Shaping a minibinder against L-rhamnose mutarotase

A threonine stands among alanines on one helix of L-rhamnose mutarotase from Leifsonia poae, forming a low, largely nonpolar surface. This helix and a nearby loop, both accompanied by acidic residues, make up the site addressed here by a helical minibinder of 84 residues. Everything said about structure and binding comes from computational prediction, and none of it is measured.

Target sequence: MLLPMSADAQTRRVAFQLRVKPDRLDEYLDRHTAVWPEFLAEMEAAGVRNYSIFSRGDGVLFGYYECDDPAASQAQLTATDVDARWQAEMEEFFDRSQAGVEGFTDLVEVFNLDAQLSRARAEGFTG

Starting binder sequence: DEEEFRRLLIEFLRLIREFIKLVRNGADLEDFIEIYEKIKKVFRELRKVLPPGDPGVKPVLQLFAAFFAAYRKAAPEAARRERQ

Here is the predicted structure of the unmutated complex.
């Protein structure tokens, strides 16, 4: 008898692109050098881990984070007052012609070392 | 507050139905941004009227999560159409 697959936490890797106005990029980056501790704590409480944002230098940025359920994490954060305050302060930086307030475009994962290595080892690779 | 919860839930569902129409009609990015902000505002109010641990919390979060997933697809697509 096959038991249902576990609904326990399985790490999801999320990557996305966003765009800020190029002439506002330096200020946007500066705002991220000391993000409010209350907001950091809410992100952690929502299950967000290893969240990094990378700048291409021209207003395009890439975000990466890990969590068990990205939609659930986002809903929990959106329900908080600190997220509302942070988003209100970031609103002026986004190039709104590209997307909504968050300006996110989902990216597709095409390679993960740990996943492929784990699969190879389960199949007999000994390195 | 049961009456306030019911009023907010009705408005939340109404706005989500409007969003679905915008997707079907290939609406402009500005329309998606506007409806997203309205839905977000009502969602926050809904969450505030529910006590911690209330059985209504999870369904409300799940509904917003489903809406948000759809929004993430629709808004960038609208932006691409406008640039072309």

The binder meets the target with its second and third helices. Each mutant is made from, and compared with, the template, meaning the best design so far, which is initially the starting binder. Residues belong to the binder unless identified as the target's.

The first mutant, R72->K in the third helix, is expected to leave affinity essentially unchanged. Lysine forms the same salt bridge with target D106 as arginine, suggesting that either long, positive side chain can serve. The template keeps R72.

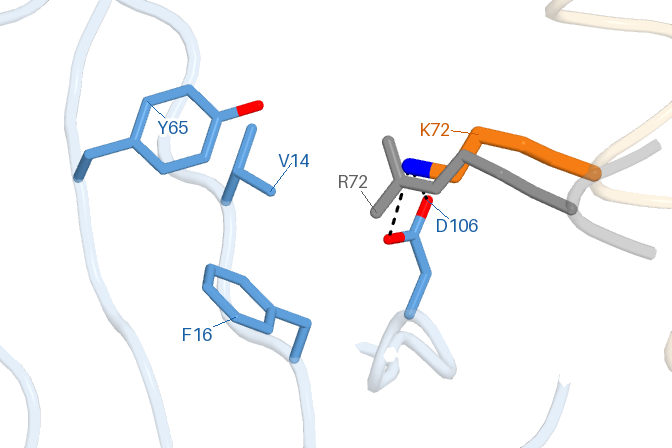
R72->K is shown near target F16 and D106, with the old side chain in gray, the new one in orange and target residues in blue. Dashes in these pictures mark polar contacts in a single prediction; some don't hold up in repeat predictions, and the text doesn't count them.

In the second helix, F43->A is expected to reduce affinity greatly. The phenylalanine ring lies across target A75, T78 and A79, and without it the binder cannot be placed reliably. Such small target residues probably need a large hydrophobic partner to cover them, which a methyl group cannot do.

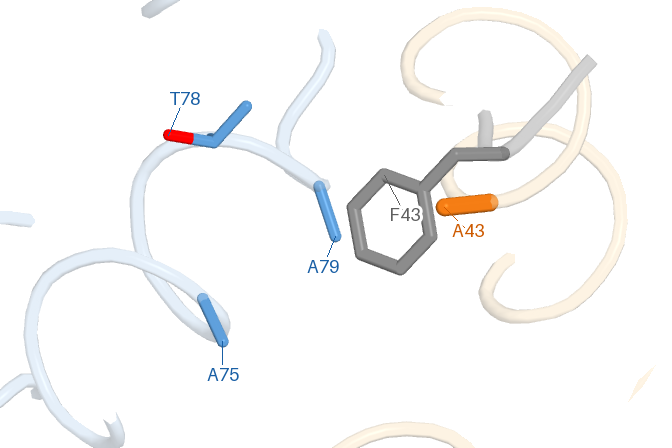
F43->A is shown with target A75, T78 and A79.

Little change in affinity is expected from Y36->L, also in the second helix. Tyrosine rests against target E102 and hydrogen bonds to it, whereas leucine finds no lasting partner. The binder shifts: R44 trades its hydrogen bond to the backbone of target T78 for contact with target A79, and R80 packs against target F104 and bonds to its backbone. These gains may offset the losses. Y36 stays.

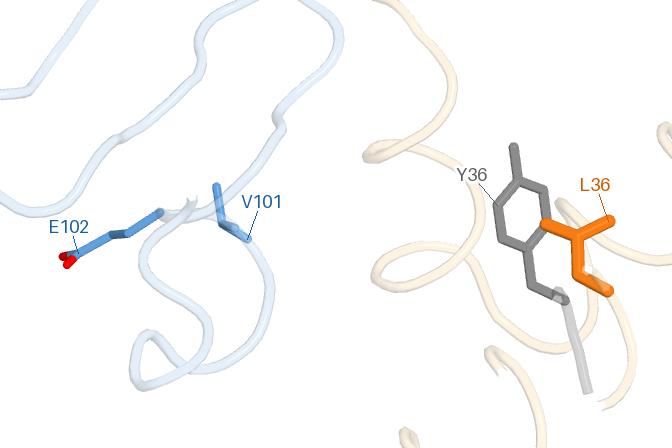
Y36->L is shown beside target V101 and E102.

F68->W, in the third helix, is expected to enhance affinity greatly. Phenylalanine contacts target Q74, while tryptophan spans both that residue and target A71, and R72 now packs against target D106 as well as pairing with it. The broader indole ring probably covers more of this shallow surface. This mutant becomes the template.

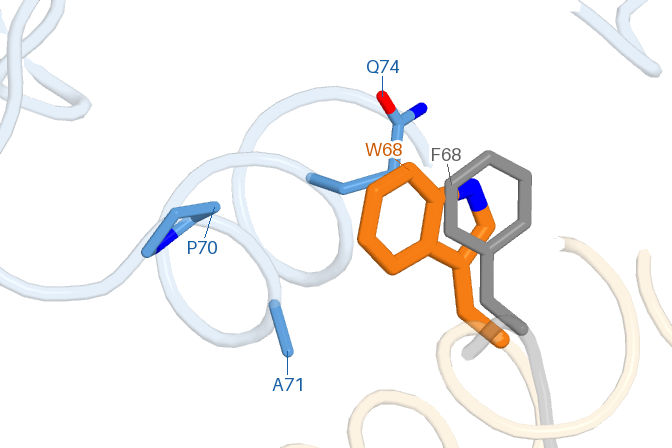
F68->W is shown with target P70, A71 and Q74.

Together, L29->S in the second helix and L61->E in the third are expected to reduce affinity sharply. Neither residue at position 29 has a stable target contact. L61, however, rests on target A75, and glutamate only grazes target A75 and Q76; the binder moves and R72 loses its packing against target D106. A charge at the hydrophobic patch is a plausible cause, although the substitutions are not tested separately.

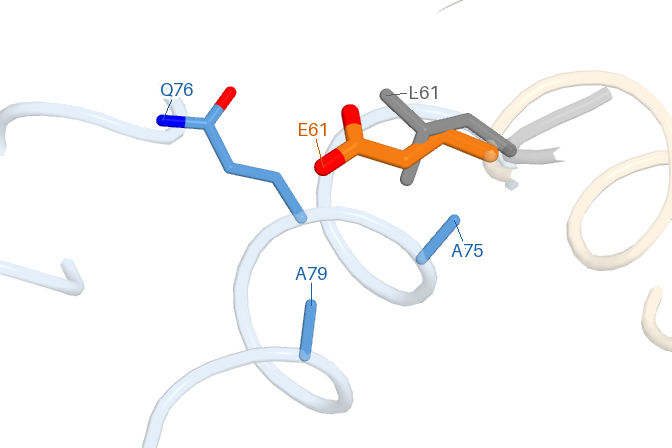
L61->E is shown near target A75, Q76 and A79.

A large reduction in affinity is expected for R44->H. From the second helix, arginine hydrogen bonds to the backbone of target T78 and lies against target T78 and A84. With histidine, no dependable binding arrangement emerges, perhaps because the shorter, mostly neutral ring cannot reproduce the reach and hydrogen bonding of arginine.

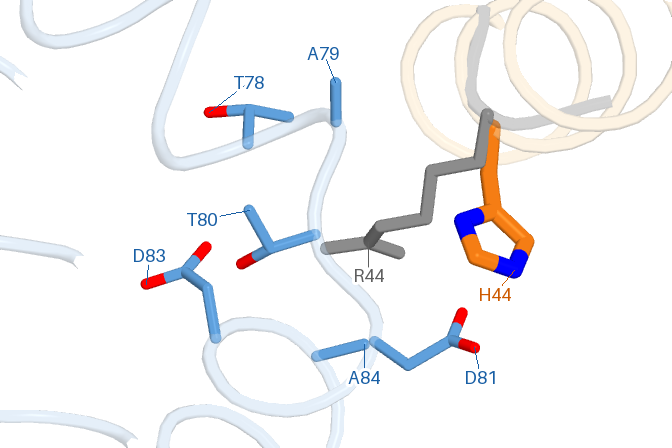
R44->H, overlaid on the template's pose, is shown with target T78, D81, D83 and A84.

W68->Y is expected to reduce affinity. Tyrosine keeps the contact with target Q74 but gives up target A71, and the packing of R72 against target D106 disappears. This repeats the phenylalanine pattern, supporting the inference that the size of the ring system matters here. W68 is retained.

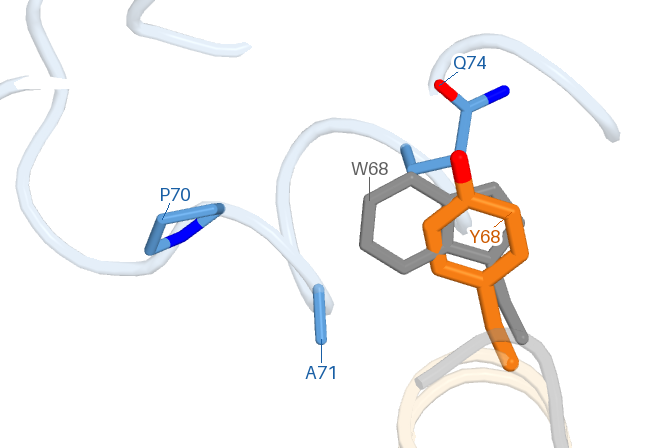
W68->Y is shown with target P70, A71 and Q74.

The third-helix pair F64->S and P76->E is expected to reduce affinity considerably. In the template, F64 covers target A75 and T78, and P76 only brushes target F104; the mutant has no reliable placement. Serine removes hydrophobic bulk and glutamate brings negative charge toward an acidic loop, so either could contribute.

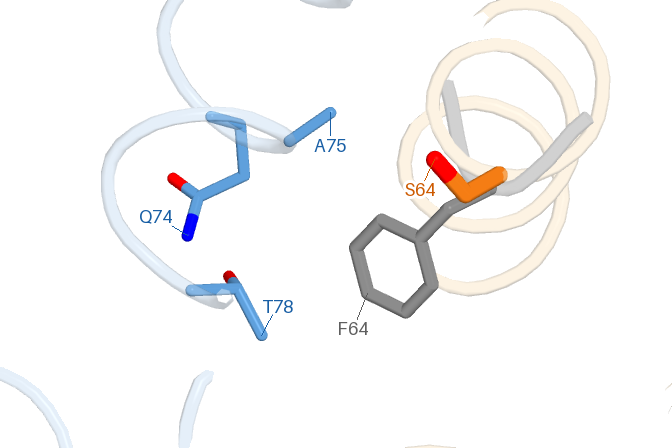
F64->S, overlaid on the template's pose, is shown with target Q74, A75 and T78.

Combining L29->Y with P76->Q is expected to enhance affinity. Where leucine has no steady partner, tyrosine lies against target E102 and hydrogen bonds to the backbone of target G103. Glutamine replaces the glancing proline contact with packing and a hydrogen bond to target D106. Both offer polar groups suited to an exposed loop, and removing proline may also help the helix, but their shares cannot be separated. Both enter the template.

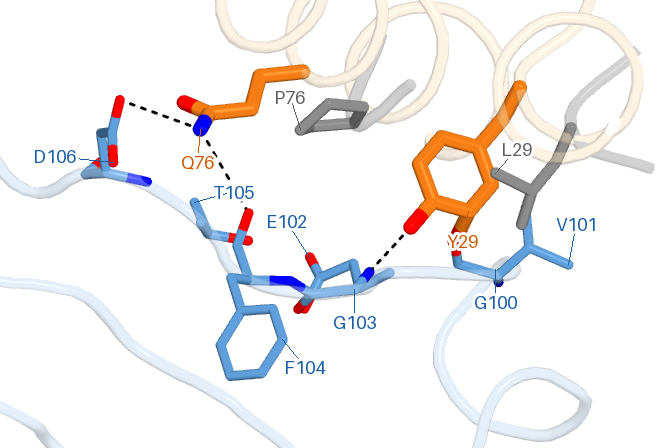
L29->Y and P76->Q are shown along the target loop from G100 to D106.

Q62->R with A66->D, both in the third helix, is expected to enhance affinity. Neither original residue contacts the target consistently. Arginine now forms a salt bridge with target D69, while aspartate remains without a partner. Elsewhere, Y29 gains packing against target A99 and G100, and A79 against target A99. The new charge pair is a plausible source of the gain, though it is not isolated, and both substitutions are carried forward.

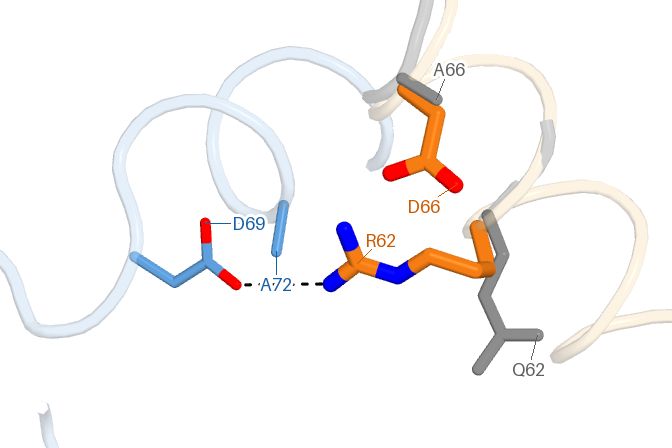
Q62->R and A66->D are shown near target D69 and A72.

Affinity is expected to fall with K48->W in the second helix. The lysine's salt bridge with target D81 gives way to a hydrogen bond from tryptophan to the backbone of target A79, and R83 loses its hydrogen bond to the backbone of target A99. A neutral ring appears to be a poor exchange for the charge pair.

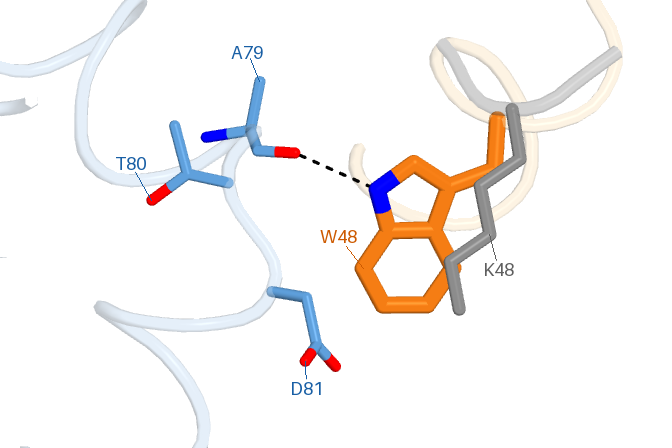
K48->W is shown with target A79, T80 and D81.

The mutant carrying R44->K and A79->G is expected to have reduced affinity. In this template R44 forms a salt bridge with target D83, besides bonding to the backbone of target T78 and contacting target A84. Lysine only skims target T78 and A84, and the bridge from K48 to target D81 is lost too. Glycine, in the third helix, gives up the contact with target A99. Charge alone seems unable to replace the arginine's contacts, although glycine may share responsibility for the outcome.

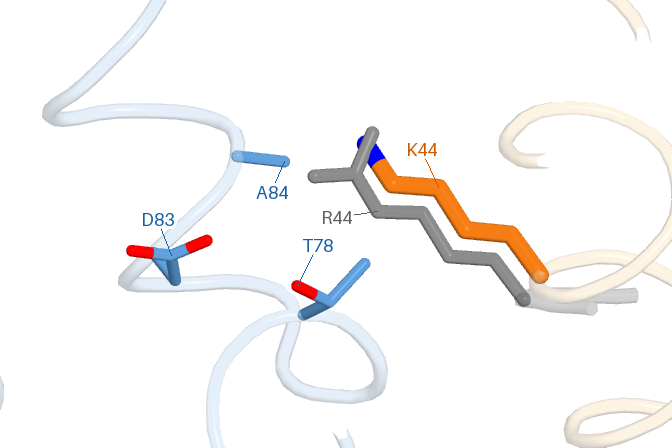
R44->K is shown with target T78, D83 and A84.

R62->F together with Q76->S is expected to reduce affinity greatly. Phenylalanine cannot form the salt bridge with target D69, and serine keeps neither the glutamine's packing against target T105 and D106 nor its hydrogen bond to the latter. The binder shifts, and both A79 and R83 disengage from target A99. Losing polar anchors at separate edges of the site may explain the size of the effect.

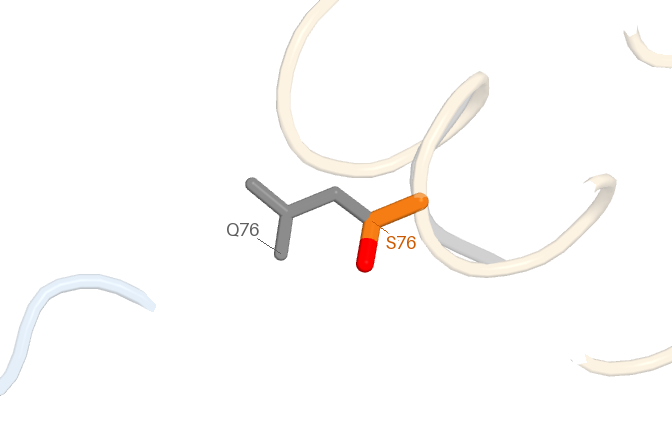
Q76->S is shown with the template overlaid on the mutant's pose, with no target residue near enough to be drawn.

Reduced affinity is expected when Y29->G accompanies R83->A in the third helix. Y29 by now lies against target A99 and G100 and hydrogen bonds to target E102, whereas glycine scarcely reaches target V101. Alanine cannot make the arginine's bond to the backbone of target A99, and A79 loses its contact there too. I33 and A75 gain contact with target V101, apparently without making up the difference.

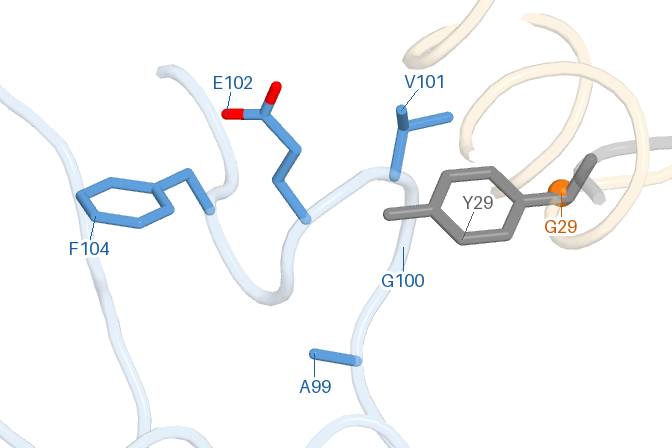
Y29->G is shown beside target A99, G100, V101 and E102.

Pairing K48->R with F64->Y is expected to reduce affinity sharply. Arginine does not keep the salt bridge with target D81, while tyrosine still covers target A75 and T78. The binder moves, losing the packing of R72 against target D106 and the contacts of A79 and R83 with target A99. The added hydroxyl may fit the nonpolar patch poorly, but the contacts do not reveal which substitution drives the movement.

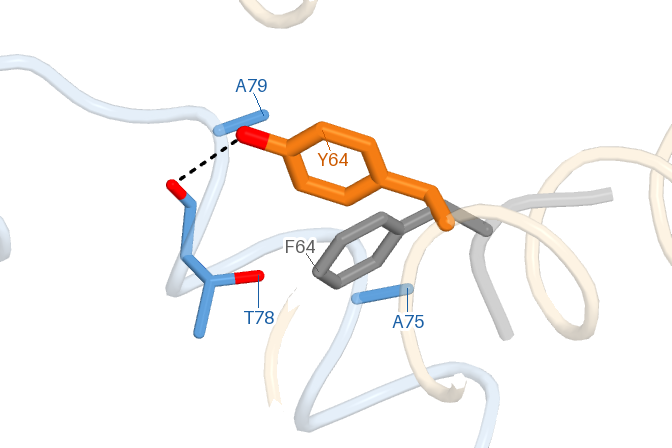
F64->Y is shown with target A75, T78 and A79.

For F64->W with R72->F, the expectation is a large reduction in affinity. The template's contacts from F64 to target A75 and T78, and from R72 to target D106, give way to a complex too uncertain to interpret. Tryptophan may crowd the patch and phenylalanine cannot pair with aspartate, but their effects remain entangled.

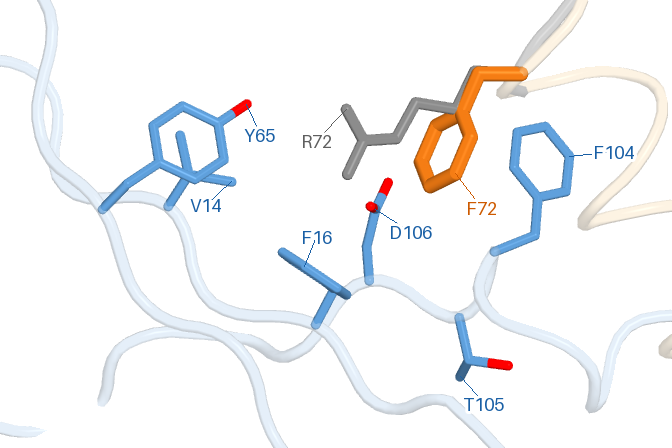
R72->F, overlaid on the template's pose, is shown near target F16, F104 and D106.

On its own, R72->I is expected to reduce affinity. The salt bridge and packing at target D106 dwindle to marginal contact with target F104 and D106. Q76 also loses its hydrogen bond to target D106, and Y29 its contact with target A99. Since lysine is tolerated in the starting design, this position appears to need positive charge on a long side chain.

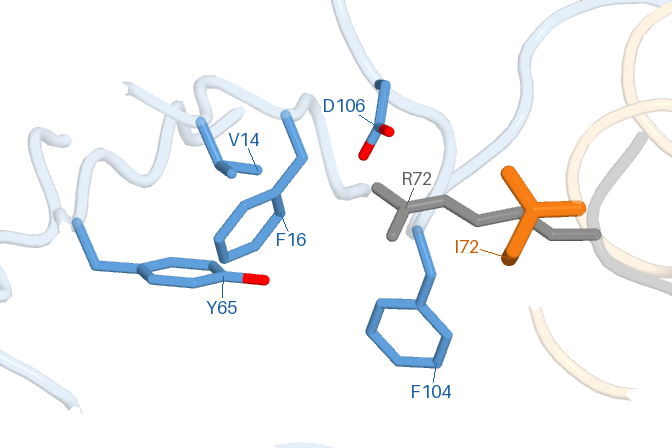
R72->I is shown near target F16, F104 and D106.

Y29->N combined with R83->V is expected to reduce affinity. Asparagine only grazes target G100 and V101, lacking the tyrosine's packing and its hydrogen bond to target E102. Valine loses the bond to the backbone of target A99, and Q76 no longer bonds to target D106. Shorter side chains seem unable to hold the loop, though the two positions again change together.

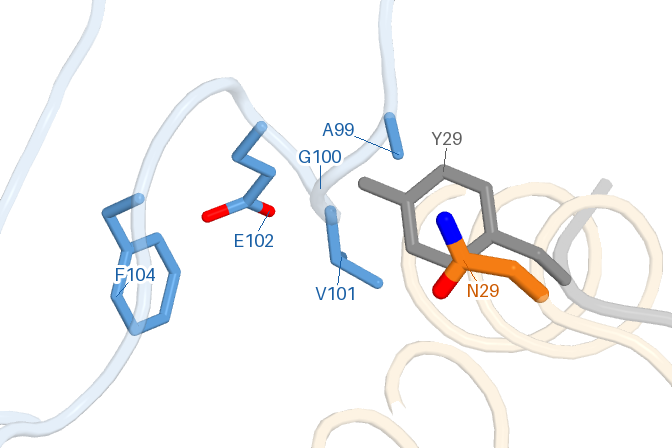
Y29->N is shown beside target A99, G100, V101 and E102.

K40->Y in the second helix with A75->L in the third is expected to reduce affinity greatly. In the template, K40 lies against target T78 and A75 has no consistent target contact. The mutant cannot be positioned with confidence; added bulk at either place may be responsible, but the contacts do not settle this.

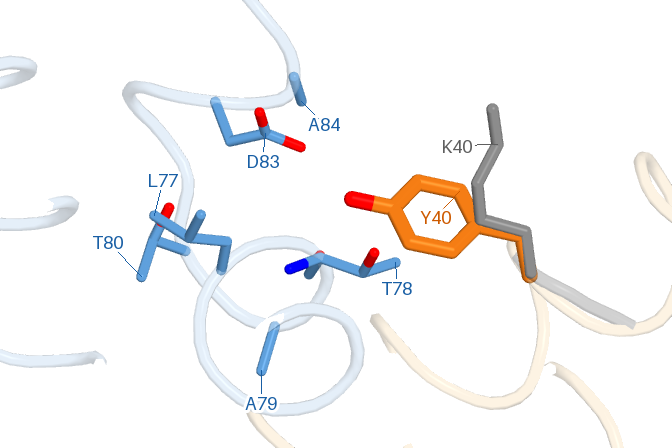
K40->Y, overlaid on the template's pose, is shown with target L77, T78, D83 and A84.

The best design is therefore the template carrying L29->Y, Q62->R, A66->D, F68->W and P76->Q. Its interface is predicted with confidence, and its expected affinity is greatly enhanced over that of the starting binder.

Final binder sequence: DEEEFRRLLIEFLRLIREFIKLVRNGADYEDFIEIYEKIKKVFRELRKVLPPGDPGVKPVLRLFADFWAAYRKAAQEAARRERQ

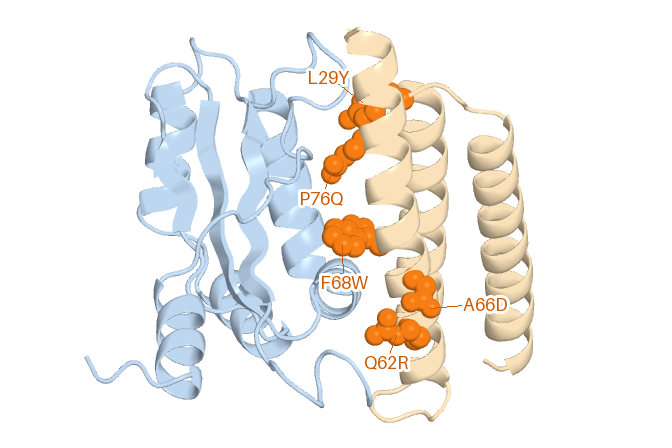
The final complex is shown with the target in pale blue, the binder in pale orange and the side chains that differ from the start as orange spheres.

For this target, the predictions favor a hydrophobic center with a polar rim. F43, L61 and F64 cover the patch formed by target A75, T78 and A79, with K40 alongside, and the broad ring of W68 spans target A71 and Q74. Around them, long positive side chains meet the target's aspartates: R44 at D83, K48 at D81, R62 at D69, and arginine or lysine at position 72 at D106. Y29, Q76 and R83 supply the reach and hydrogen bonds to engage the target loop from A99 to D106, although the evidence for them, as for L61, R62 and F64, comes from paired substitutions.

The predictions disfavor shrinking the rings at positions 43 and 68, removing the positive charge at 44, 48 or 72, and shortening the side chains that reach the loop. Polar or charged groups in the hydrophobic center, and added bulk at positions 40, 64 and 75, also appear only in mutants with much lower expected affinity, so they are best avoided even though their individual effects remain unresolved.